# Design review: a minibinder against a DUF2384 protein

The starting design is a 64-residue minibinder that lays its first helix and the following loop against a DUF2384 domain-containing protein from Alphaproteobacteria. All structures and binding effects here are computed, not measured.

Target sequence: MTGFAVVADVLGLPAREPASRSAFGLLSSIEAGLPVKALDRMALLLAPDDTQFKYRLVPKATYERRKSKHRLSSDEGIRLARLARVWGLALDLWQTEAEARDFLFRPHAMLEDRRPIDVVIQSEIGGELVLDILGSLKYGTAA

Starting binder: MEDSEMRRDYRKILWYLGATDYSNEEKYEKVKKVLEKYKDDPEFDEKARNQLENQLEKLEAAIQ

Binder Trp15 sits among target Phe103, His108, Met110, Ile133 and Leu137, while the binder's loop runs alongside target Arg106 to Ala109. Below, residues numbered up to 22 are the binder's, and those from 92 upward are the target's.

## 1. Tyr22Met

Loop residue Tyr22 hydrogen-bonds to target Asp102 and Arg106. The prediction is that this swap weakens binding. Met22 finds no lasting contact and the pose shifts, costing Arg11 some hydrogen bonds, so the tyrosine may help position this design.

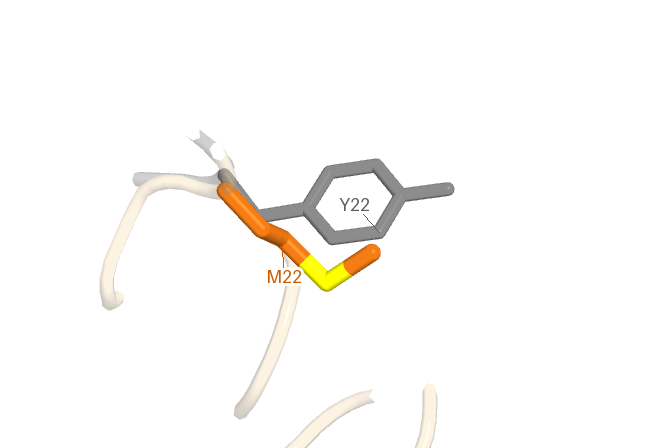
Tyr22Met, with the old binder overlaid on the new pose: old side chain gray, new orange, and target residues, blue in close-ups, too distant to draw. Only one of the repeated predictions is pictured each time, with dashes for its possible hydrogen bonds; a bond that most other predictions lack is treated as absent in the text.

## 2. Arg8Ser + Arg11Leu + Tyr22Arg

In the helix, Arg8 rests on target Lys138 and Arg11 bonds to the backbone of Ser136 through Lys138; Tyr22 engages Asp102 and Arg106. This mutant is modelled as a compromised binder. Ser8 only grazes the target, Leu11 keeps just the packing on Leu137, and Arg22 brings positive charge near Arg106. Lost bonds and repulsion may both contribute.

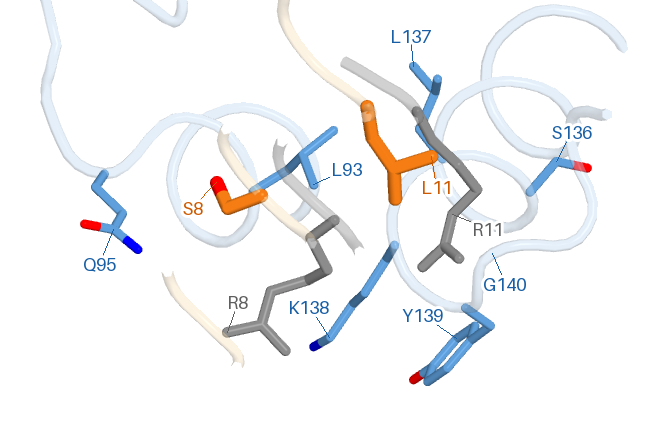
Arg11Leu and Arg8Ser near target Leu93, Gln95 and Ser136 through Gly140.

## 3. Arg11Thr + Trp15Gln + Ala19Leu

Arg11 bonds to target backbone, Trp15 fills the largely hydrophobic pocket, and loop residue Ala19 brushes Pro107 and His108. Predicted binding deteriorates sharply versus the current lead. No reliable pose emerges. Putting a polar amide in place of the indole is a plausible cause, though not isolated here.

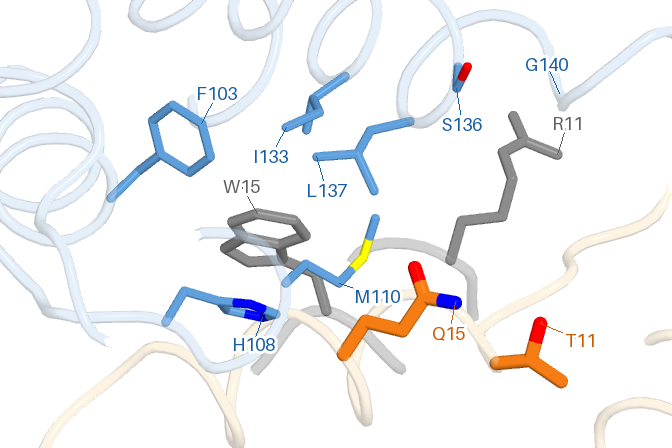
Trp15Gln and Arg11Thr laid onto the earlier pose, near target Phe103, His108, Met110 and Leu137.

## 4. Thr20Lys

Loop residue Thr20 hydrogen-bonds to target Asp113 and the Pro107 backbone. In the model, this mutant performs on par with the current lead and is not kept. Lys20 retains the backbone pairing and forms a salt bridge with Asp113, but Asp21 loses its bridge to Arg106, perhaps cancelling the gain.

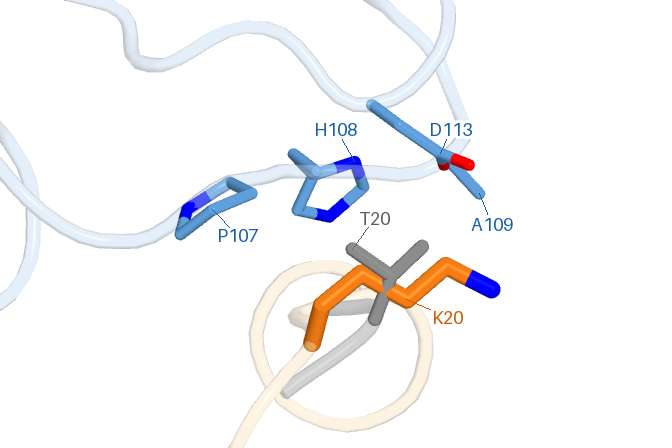
Thr20Lys beside target Pro107, His108, Ala109 and Asp113.

## 5. Arg8Pro + Tyr16Ile + Gly18Ala

Arg8 touches target Lys138, Tyr16 meets Trp94 and Asp102, and Gly18 pairs backbones with Ala109. Together, the swaps are predicted to make binding far worse. The binder cannot be placed with confidence. Proline may disrupt the helix, and alanine may not suit the glycine's backbone geometry.

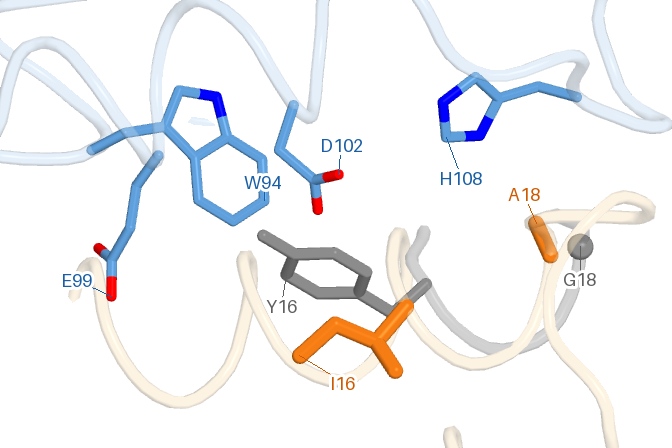
Gly18Ala and Tyr16Ile with target Trp94, Glu99, Asp102 and His108.

## 6. Trp15Leu + Thr20Met + Asp21Ile

Trp15 occupies the pocket, Thr20 bonds to target Pro107 and Asp113, and Asp21 pairs with Arg106. This mutant is expected to bind far less tightly than the current lead. It has no dependable pose, possibly because the pocket residue shrinks while the loop loses polar side chains.

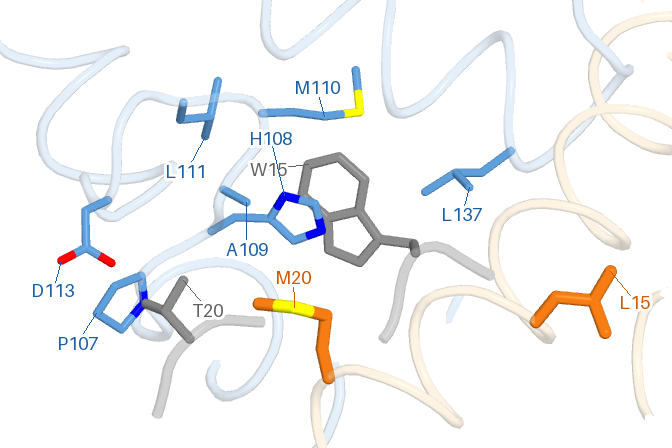
Trp15Leu and Thr20Met laid onto the earlier pose, near target Pro107 through Leu111, Asp113 and Leu137.

## 7. Lys12Val

Helix residue Lys12 lies against target Leu93 and Trp94, bonding to the Leu93 backbone. The prediction is that valine weakens binding. It keeps the packing but loses the hydrogen bond, and its branched side chain may also suit the helix less well.

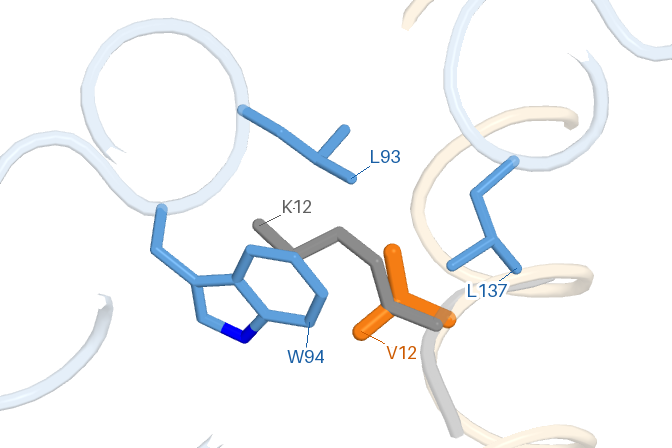
Lys12Val beside target Leu93, Trp94 and Leu137.

## 8. Glu2Ala

Near the binder's N-terminus, Glu2 only skims target Lys138 and Tyr139. The mutant is computed to be equivalent to the current lead and is set aside. Ala2 makes no stable contact, and helix contacts rearrange, suggesting a peripheral position.

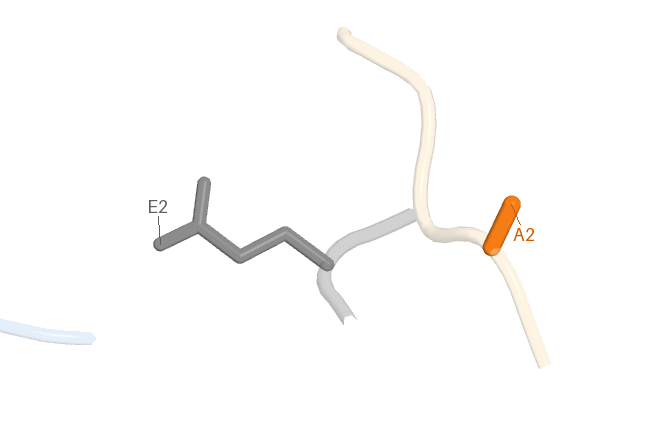
Glu2Ala, with the old binder overlaid on the new pose and no target residue near enough to draw.

## 9. Trp15Thr

Trp15 spans target Phe103, His108, Met110, Ile133 and Leu137. With threonine, predicted binding deteriorates sharply. This swap alone leaves no credible pose, which points to the indole as an anchor: a small polar side chain probably cannot cover so broad a surface.

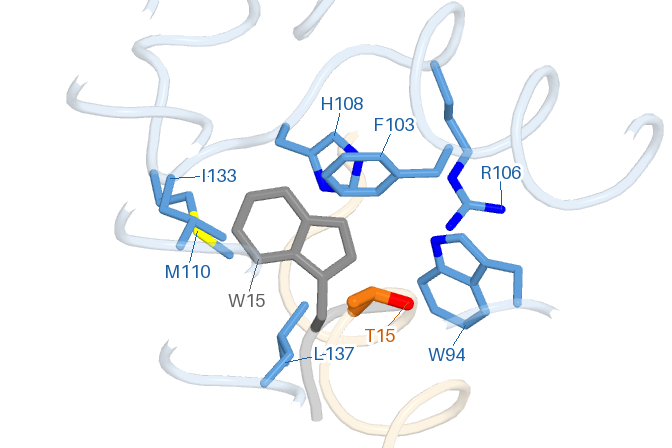
Trp15Thr among target Trp94, Phe103, His108, Met110, Ile133 and Leu137.

## 10. Asp3Met + Arg11Phe + Tyr22Met

Asp3 grazes target Lys138 through Gly140, Arg11 bonds to nearby backbone, and Tyr22 holds Asp102 and Arg106. In the model, this mutant performs better and becomes the current lead, carrying all three swaps forward.

Met3 now rests on Leu93 and Lys138, Phe11 on Leu137, Gly140 and Thr141, and Met22 on Arg106. Arg8 moves to bond with the Asp92 backbone, while Lys12 loses its bond to Leu93. Since Tyr22Met alone is unfavorable, nonpolar packing at position 3 or 11 is the likelier benefit, though neither is isolated.

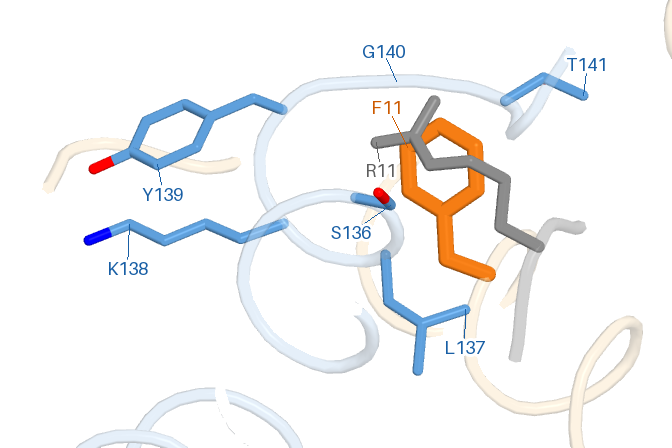
Arg11Phe against target Ser136 through Thr141.

## 11. Asp21Ser

Asp21 touches target Pro107 and forms a salt bridge with Arg106. Serine is predicted to make binding worse. It still hydrogen-bonds to Arg106, but Tyr16 loses its contacts with Asp102 and Arg106. The shorter, neutral side chain may support this region less well.

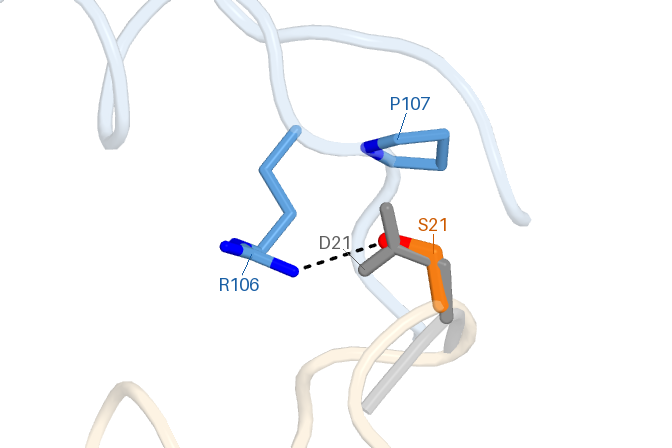
Asp21Ser beside target Arg106 and Pro107.

## 12. Met1Glu + Lys12Tyr + Gly18Phe

Met1 lies on target Asp92 and Lys138, Lys12 on Trp94, and Gly18 pairs with Ala109. This mutant is expected to bind far less tightly than the current lead. Without a trustworthy pose the cause is uncertain, although a bulky ring replacing glycine could obstruct the backbone pairing.

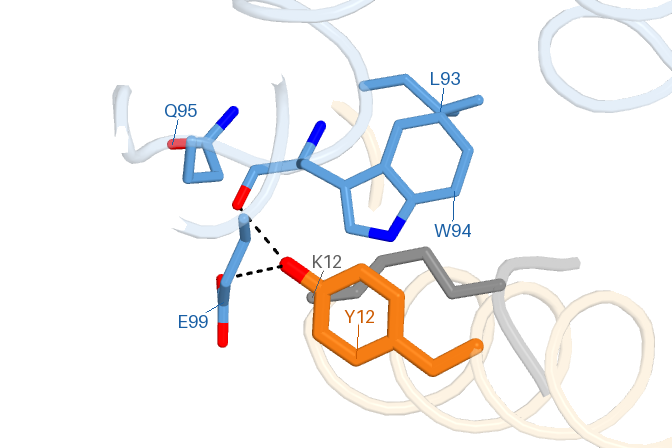
Lys12Tyr near target Leu93, Trp94, Gln95 and Glu99.

## 13. Met1His

Terminal Met1 contacts target Asp92 and Lys138. The prediction is that histidine leaves binding about unchanged, and the current lead stays. His1 has no persistent contact and Tyr16 loses its bond to Trp94, so these interactions appear dispensable.

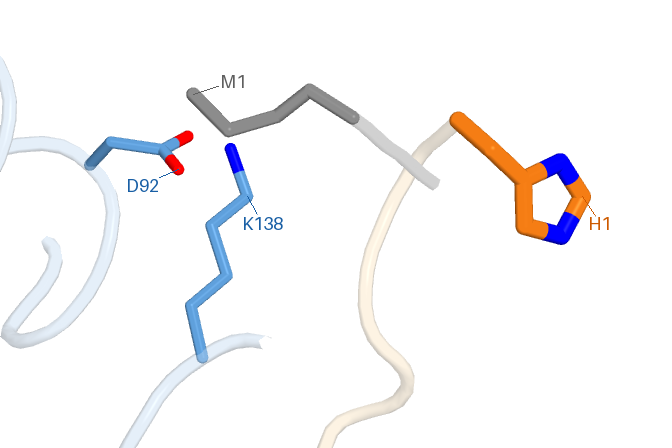
Met1His near target Asp92 and Lys138.

## 14. Tyr10Leu + Lys12Phe + Tyr16Ala

Tyr10 has no regular target partner, Lys12 touches Trp94, and Tyr16 bonds to Trp94 and Asp102 while leaning on Arg106. The mutant is modelled as a severely compromised binder. Leu10 stays unengaged and Phe12 still meets Trp94, but Ala16 loses contact and Arg8 releases Asp92. Removing the ring at 16 may matter, alongside the change at 12.

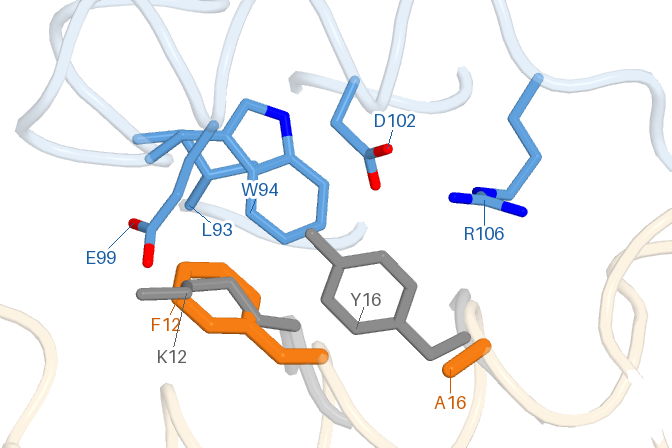
Lys12Phe and Tyr16Ala with target Leu93, Trp94, Glu99, Asp102 and Arg106.

## 15. Phe11Ala

Phe11 covers target Leu137, Gly140 and Thr141. With alanine, predicted binding improves, and this mutant becomes the current lead. Ala11 still reaches Leu137 and Thr141, and no new contact explains the gain. Alanine may favor the helix or fit more easily against the target.

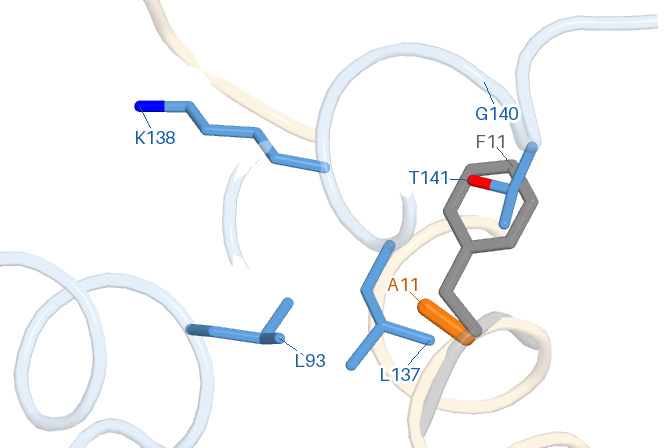
Phe11Ala near target Leu93, Leu137, Lys138, Gly140 and Thr141.

## 16. Tyr16Phe + Asp21Asn + Met22Ile

Tyr16 bonds to target Trp94 and Asp102, Asp21 bridges to Arg106, and Met22 brushes that arginine. In the model, the mutant performs on par with the current lead and is not adopted. Phe16 loses steady contact, Asn21 bonds to Arg106 and touches Pro107, and Ile22 packs against Arg106. Either that packing compensates, or the hydroxyl and salt bridge matter little here.

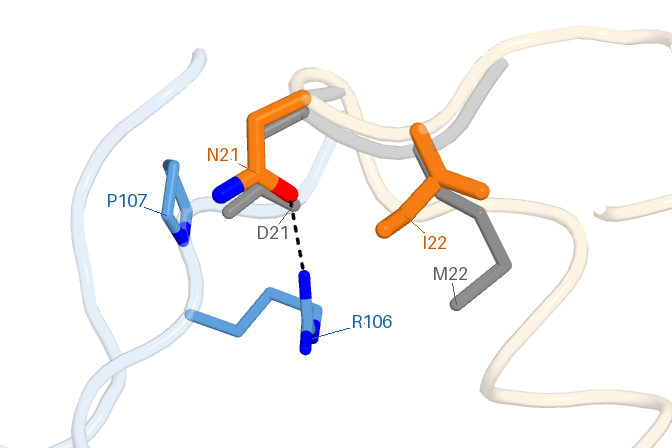
Asp21Asn and Met22Ile beside target Arg106 and Pro107.

## 17. Lys12Tyr

Lys12 rests against target Trp94. The mutant is expected to bind less tightly than the current lead. Tyr12 adds a bond to the Trp94 backbone and touches Glu99, but Arg8 loses Asp92 and Leu93, and Tyr16 its bond to Trp94. The ring seems to gain contacts at its neighbors' expense.

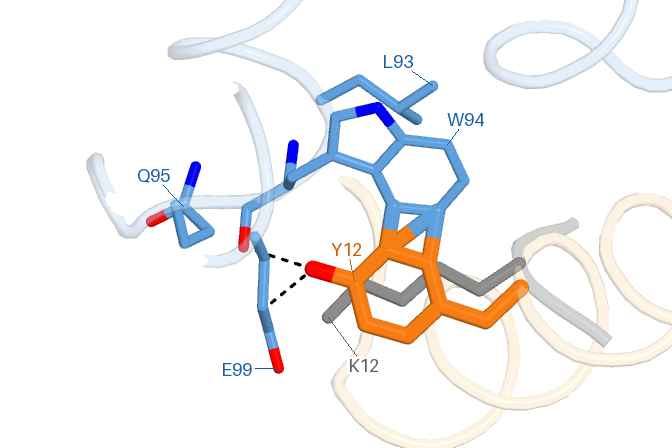
Lys12Tyr with target Leu93, Trp94, Gln95 and Glu99.

## The final design and what the target wants

The best design is mutant 15, carrying Asp3Met + Arg11Ala + Tyr22Met relative to the start. It is predicted to bind far better than the starting design, with a confidently modelled interface.

Final binder: MEMSEMRRDYAKILWYLGATDMSNEEKYEKVKKVLEKYKDDPEFDEKARNQLENQLEKLEAAIQ

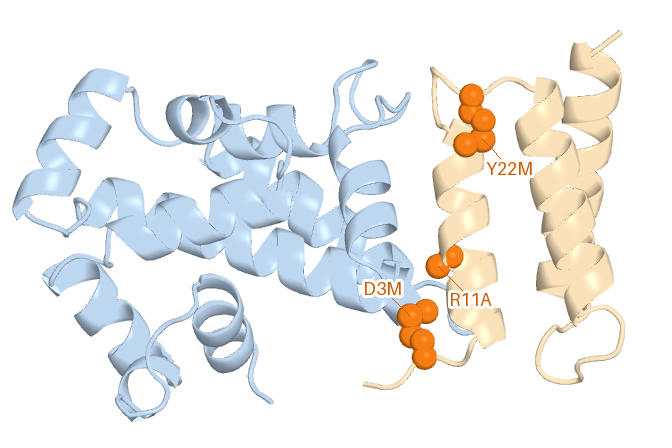
The final complex, with the target pale blue, the binder pale orange and side chains that differ from the start as orange spheres.

The predictions favor Trp15 in the target's hydrophobic pocket, followed by Gly18 and Thr20 pairing backbones with target Ala109 and Pro107. Position 20 accepts threonine or lysine as a partner for Asp113. Beside target Arg106, they favor Tyr16 and Asp21, with Phe16 and Asn21 tolerated together alongside Ile22. Toward the binder's N-terminus, they favor lysine at 12, a small alanine at 11 facing Leu137 and Thr141, and, less certainly, Met3 and Arg8 near Leu93. Positions 1 and 2 appear permissive.

They disfavor shrinking Trp15, valine or tyrosine at 12, and serine at 21. Met22 is unfavorable on its own in the starting design. Replacing Gly18, stripping the ring from 16, and placing proline at 8 or arginine at 22 also look risky, though each appears only with other swaps.